Biochemist: What surface of the target does this minibinder cover?

Structural biologist: It covers a stretch of exposed strands, with their neighbouring loops and a helix face, on a chemotaxis phosphatase CheX-like domain-containing protein from Ferrimicrobium. Every structure and outcome we discuss is a computed prediction, plausible but untested by experiment.

Biochemist: The target sequence is MQMTQWSSALLDGIHSLEGGILPSLVGEPEIHDEGIPANLPGAWVGLVGDRLSLQLGLVAEFVTLELLTANMIGKRDNLTDLEITDAIAEVVNVIGGVAKRMVIEADPSLRSGLPMFLFGRLRVPTGTTSEVFRLSTALGELHLVSISDSSDEL

The 78-residue starting binder is KYVRIVVKSDDGPSLYVDLPLDEDESKSVEQIFKDAGAPIKNPDFPDEILEITTDDDGNIYLREYYNGKLLLLVEYPA

Here is the predicted structure of the unmutated complex.
């Protein structure tokens, strides 16, 4: 699999956030461009500039997202959907911010969009490059999905 | 400030959309969703365009464009 500048930035971001906003990982992230988890819910944020663009998603089984939220806010039961969606949107927004900082010299115009929490079935558009970072944690599997314009490869 | 719009279904997928609150805090979720049939622009991020459409079978499609490039497509089957 070919590593892009987004791939390296995201991997560095994952390691920098592990044990904080992200759970501690069991082993190293598994990185692949096959078997995109099209039917998992999660939050998405866009990063766009004059040269680079990225749609970044953090998706998992909903129960894993609930557990992550519970750990983030210190509440083990009676989580509302709004609490879960807001928490996961914040996690993906933080990961996006770290990734942006890692690549900002390559595109100083990069900006972050609005985070969205989405259910539904993901379709990877033609002309894009996608990667999945599978993160094994005690809470379950988290998937960090990156979708970028194929012309943005370094 | 953002409103996170959640369109929930009893037995199907939900749609969540963040919209800036600076223009109309009193709109109902149904009205915001109906209005979103036209492209949605984020005033703080004008290169991002969010498009929500429904086909004749009731499937909902969310498309997100950056600088005219489609980077995200999500399908909500009827």

What does F45Q do in the first step?

Structural biologist: It ties with the starting design, which remains the incumbent. The binder's loop residue F45 rests against target V48, R111, S112 and G113. Glutamine keeps only V48 and R111, so the ring seems dispensable.

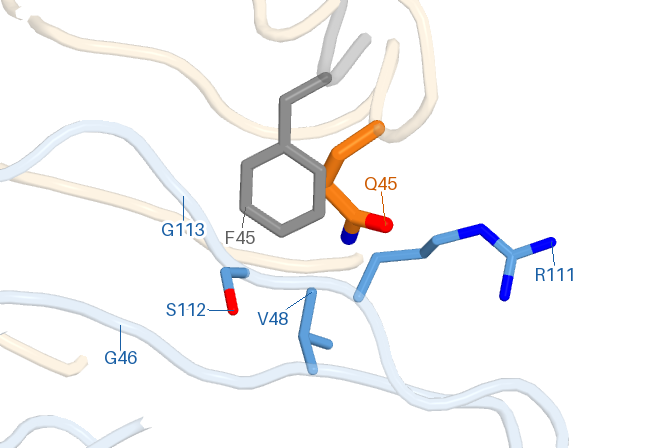
F45Q beside target V48 and R111 to G113, with the old side chain gray, the new one orange and target residues blue. Throughout, dashed lines are the polar contacts of just the one model drawn; a bond that most other predictions lack is treated as absent in the text.

Biochemist: And R4Y+D18L+L72Y?

Structural biologist: That underperforms in silico. On the incumbent's strands, R4 forms a salt bridge with target D86, D18 grazes P115, and L72 lies against W44 and Q55. The variant cannot be placed reliably, and this step alone cannot apportion blame.

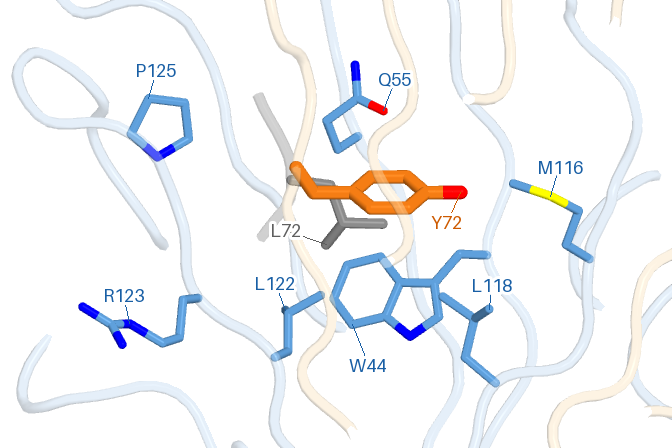
L72Y among target W44, Q55, M116 and L122.

Biochemist: What about L72F alone?

Structural biologist: It comes out behind in the prediction. With no trustworthy binding arrangement to inspect, I can only infer that a rigid ring fits beside target W44 and Q55 less easily than leucine.

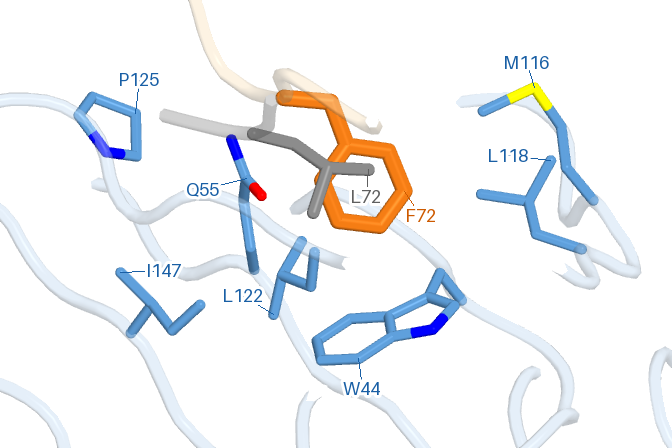
L72F near target W44, Q55, L118 and L122.

Biochemist: How does S14D+N42D+F45Y fare?

Structural biologist: It draws level, so the incumbent stays. In the binder's loops, position 14 trades packing on target F119 for a like charge near D86, position 42 still touches L114, and Y45 loses V48 but hydrogen-bonds to the S112 backbone. Binder V6 also gains a backbone bond with target F117, so gains and losses may cancel.

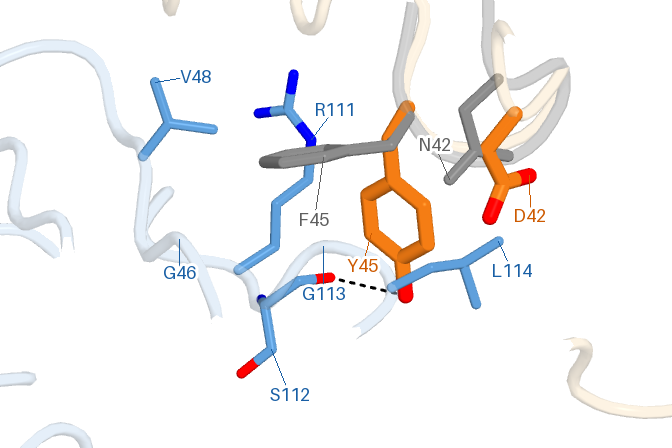
F45Y and N42D with target V48 and R111 to L114.

Biochemist: And D18F?

Structural biologist: The prediction is essentially unchanged, and the substitution is dropped. This second-strand position goes from brushing target P115 to packing against T85, while binder L71 loses target S53.

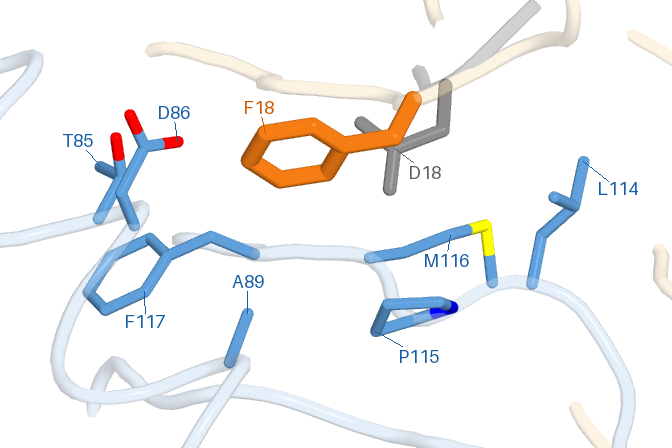
D18F near target T85, D86 and P115.

Biochemist: What does L72Y do by itself?

Structural biologist: It underperforms in silico. Leucine's fit against target W44 and Q55 gives way to an uncertain placement, as with phenylalanine. Aromatic bulk looks unwelcome here, and could suffice to explain the second step.

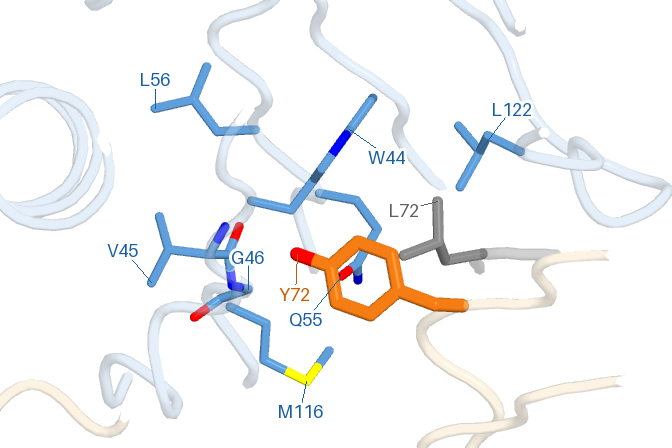
L72Y beside target W44, Q55 and L122.

Biochemist: What about E64Y?

Structural biologist: That falls behind in the prediction. E64, on the binder's fifth strand, hydrogen-bonds to target Q55. Tyrosine may be too large for that spot, though the variant has no dependable pose to show it.

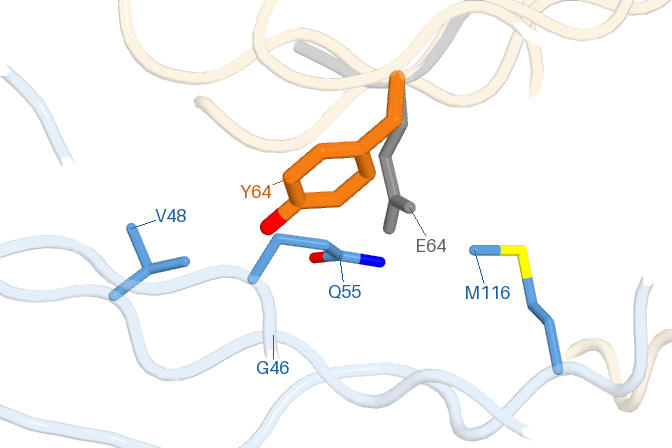
E64Y with target G46, V48, Q55 and M116.

Biochemist: And the more conservative E64D?

Structural biologist: It also underperforms in silico, again without a reliable placement. Aspartate keeps the charge but is a carbon shorter, so reaching target Q55 might require the binder to sit differently.

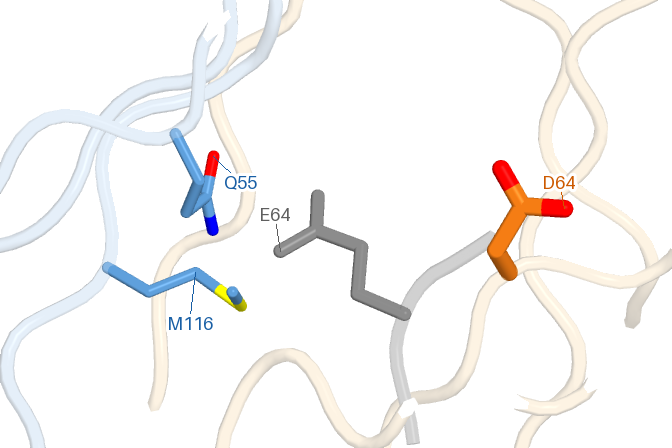
E64D laid onto the earlier design's pose, beside target Q55 and M116.

Biochemist: What happens with F45M?

Structural biologist: It matches the incumbent without replacing it. Methionine covers the same target residues as phenylalanine, V48 and R111 to G113, suggesting that a flexible hydrophobic chain serves equally well.

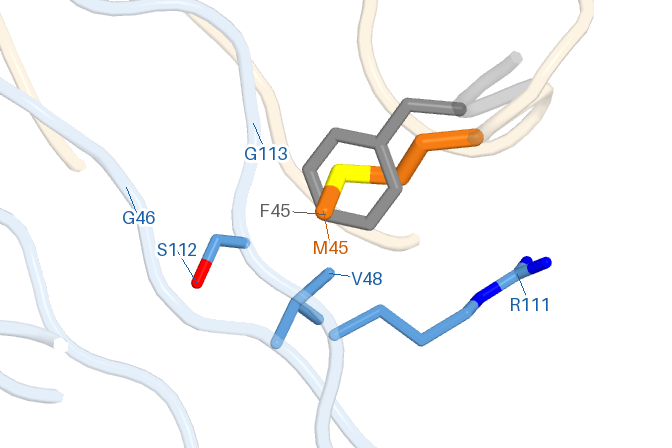
F45M against target V48 and R111 to G113.

Biochemist: And Y2R+F45V+E64Q?

Structural biologist: Another tie, so nothing carries forward. On the binder's first strand, position 2 swaps packing on target L114 for a salt bridge with D81. The smaller V45 only skims its patch. Binder Q64 keeps the hydrogen bond to target Q55 and adds M116, hinting that length matters more than charge there.

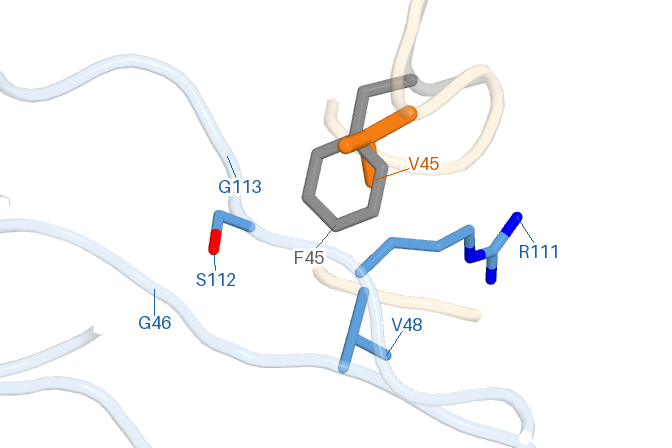
F45V near target V48 and R111 to G113.

Biochemist: What does P46F do?

Structural biologist: It comes out far ahead in the prediction and becomes the incumbent. The binder's loop proline hardly reaches target R111. Phenylalanine settles against target G46, L47, V48, R111, S112 and G113, and its backbone hydrogen-bonds to that of S112. The glycines plausibly leave room for a ring, and replacing proline frees a backbone NH.

The binder also shifts. Its V3 gains target M116 and L118 and its I5 gains L114, while its F45 gives up packing on R111 and S112 and its Y66 loses a hydrogen bond to Q55.

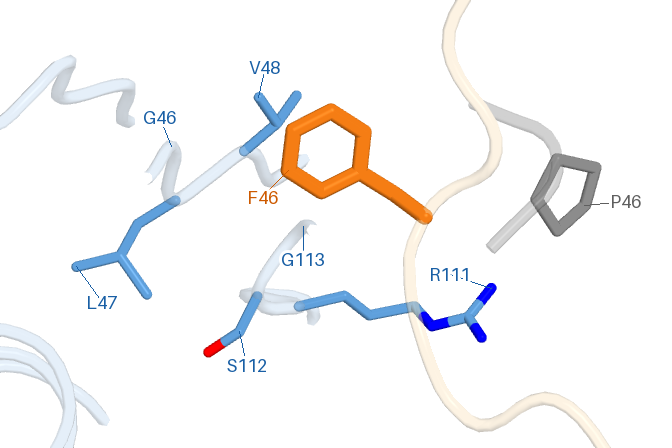
P46F with target G46 to V48 and R111 to G113, the old binder laid onto the new pose.

Biochemist: From there, what about R4M+E48I+L72D?

Structural biologist: It holds even and is not kept. Binder position 4 loses hydrogen bonds to target T85 and F117 and merely grazes R123. Loop position 48 loses its faint touch on target M116, and position 72 leaves W44 and L122. Those losses don't explain a tie, but the binder sits differently, so I wouldn't call these substitutions harmless.

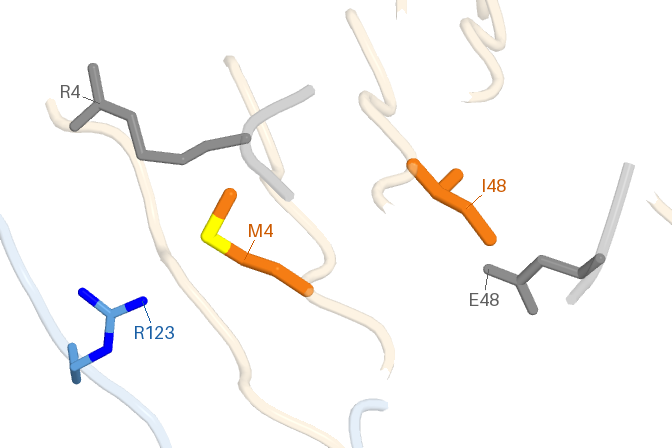
R4M and E48I with target R123, the old binder laid onto the new pose.

Biochemist: And I5H+L62H+E64D?

Structural biologist: That lands far behind in the prediction. On the binder's first strand, I5 packs against target L114 and M116, whereas histidine finds no lasting contact. On the fifth strand, previously marginal positions engage, H62 with target M116 and D64 with Q55, but binder F45 loses its hold on the target loop. Lost hydrophobic packing may contribute, though E64D also hurts alone in the starting design.

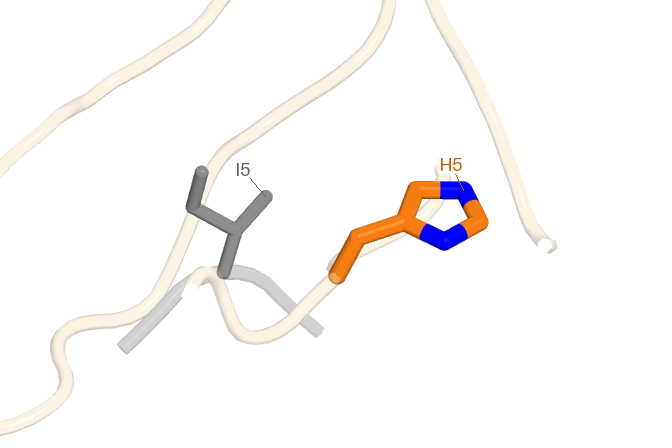
I5H, with the old binder laid onto the new pose and no target residue close enough to draw.

Biochemist: How about K8R+Y66F+L72F?

Structural biologist: It underperforms heavily in silico. The binder's loop position 8 keeps its salt bridges to target D86 and E90. F66, on the fifth strand, adds target R111 to G113 to its V48 contact, and F72 trades W44 for Q55 and M116. These contacts don't explain the drop, although an aromatic at binder position 72 again accompanies a loss.

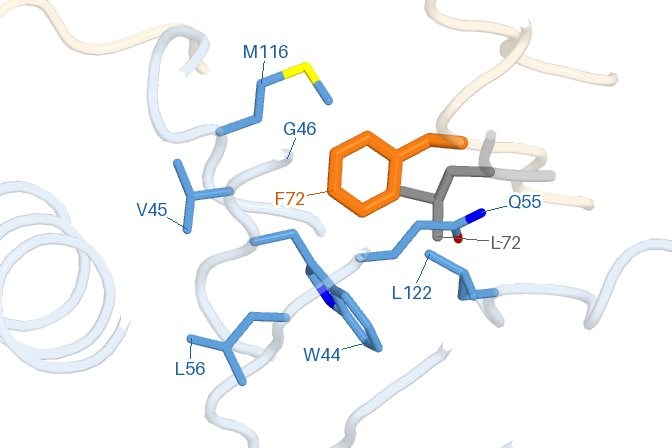
L72F among target W44, Q55, M116 and L122.

Biochemist: What does N67D change?

Structural biologist: The result is a draw, and the incumbent stands. Neither residue at this binder loop position holds a target contact. The pose shifts, however: binder E48 gains a salt bridge with target R111, while binder F46 loses target G46 and L47.

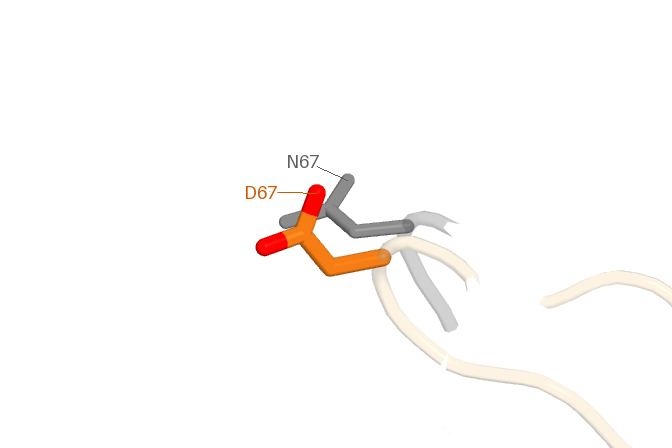
N67D, with the old binder laid onto the new pose and no target residue within drawing range.

Biochemist: And V7H+V29K+F45Y?

Structural biologist: It outperforms the incumbent in silico and takes its place. H7, on the binder's first strand, touches target L114 as valine does. In the binder's helix, K29 keeps that packing, adds target M116 and hydrogen-bonds to the L114 backbone, which suits a long hydrocarbon chain tipped with an amine. Binder Y45 retains only L114, while binder I40 gains L114 and V74 gains L118. Lysine is a tempting explanation, but no variant isolates it.

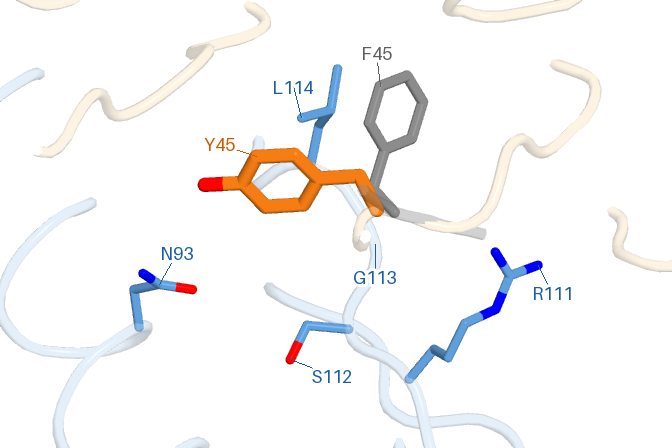
F45Y near target N93 and R111 to L114.

Biochemist: What about H7M+F33Y+F46Y?

Structural biologist: It comes out behind in the prediction. Binder position 7 and helix position 33 still touch target L114, but I40 no longer does. Binder Y46 keeps the backbone bond to target S112 and loses L47. The added hydroxyls may disturb close packing, though their effects cannot be separated from H7M.

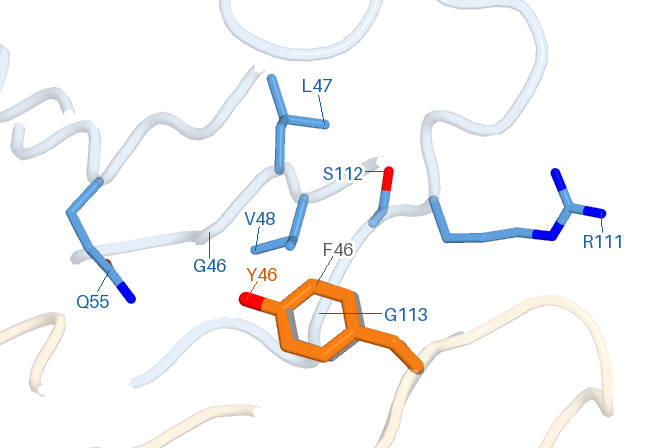
F46Y beside target G46 to V48, Q55 and R111 to G113.

Biochemist: Which design is best overall?

Structural biologist: The one carrying V7H+V29K+F45Y+P46F, which is far ahead of the start in the prediction and has a confidently modelled interface. Its sequence is KYVRIVHKSDDGPSLYVDLPLDEDESKSKEQIFKDAGAPIKNPDYFDEILEITTDDDGNIYLREYYNGKLLLLVEYPA

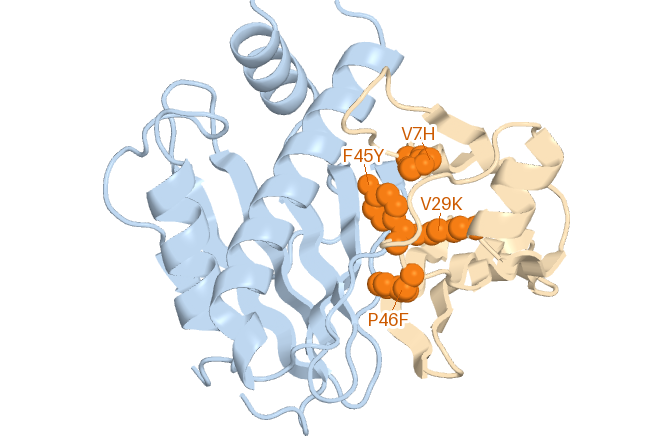
The final complex, with the target pale blue, the binder pale orange and side chains that differ from the start as orange spheres.

Biochemist: So what does this target want from a binder?

Structural biologist: The predictions most clearly favor phenylalanine at binder position 46, covering target G46 to V48 and R111 to G113 and bonding to the S112 backbone. They also favor surrounding target L114, here with binder I5, H7, K29, F33, I40 and Y45, and meeting target M116 with hydrophobic side chains such as V3, I5 and L50.

In the favored design, backbone hydrogen bonds join binder R4 and V6 to target F117 and P115, and binder L73 and E75 to target R123 and R121. Charges are complementary, with binder K8 facing target D86 and E90, K69 facing D149, and E75 facing R123.

Binder position 45 appears tolerant, at least in the starting pose. Elsewhere, the predictions favor leucine at 72 and a polar side chain of glutamate's length at 64. They argue against aromatics at either position and aspartate at 64, and more tentatively against histidine at 5 or tyrosine at 46.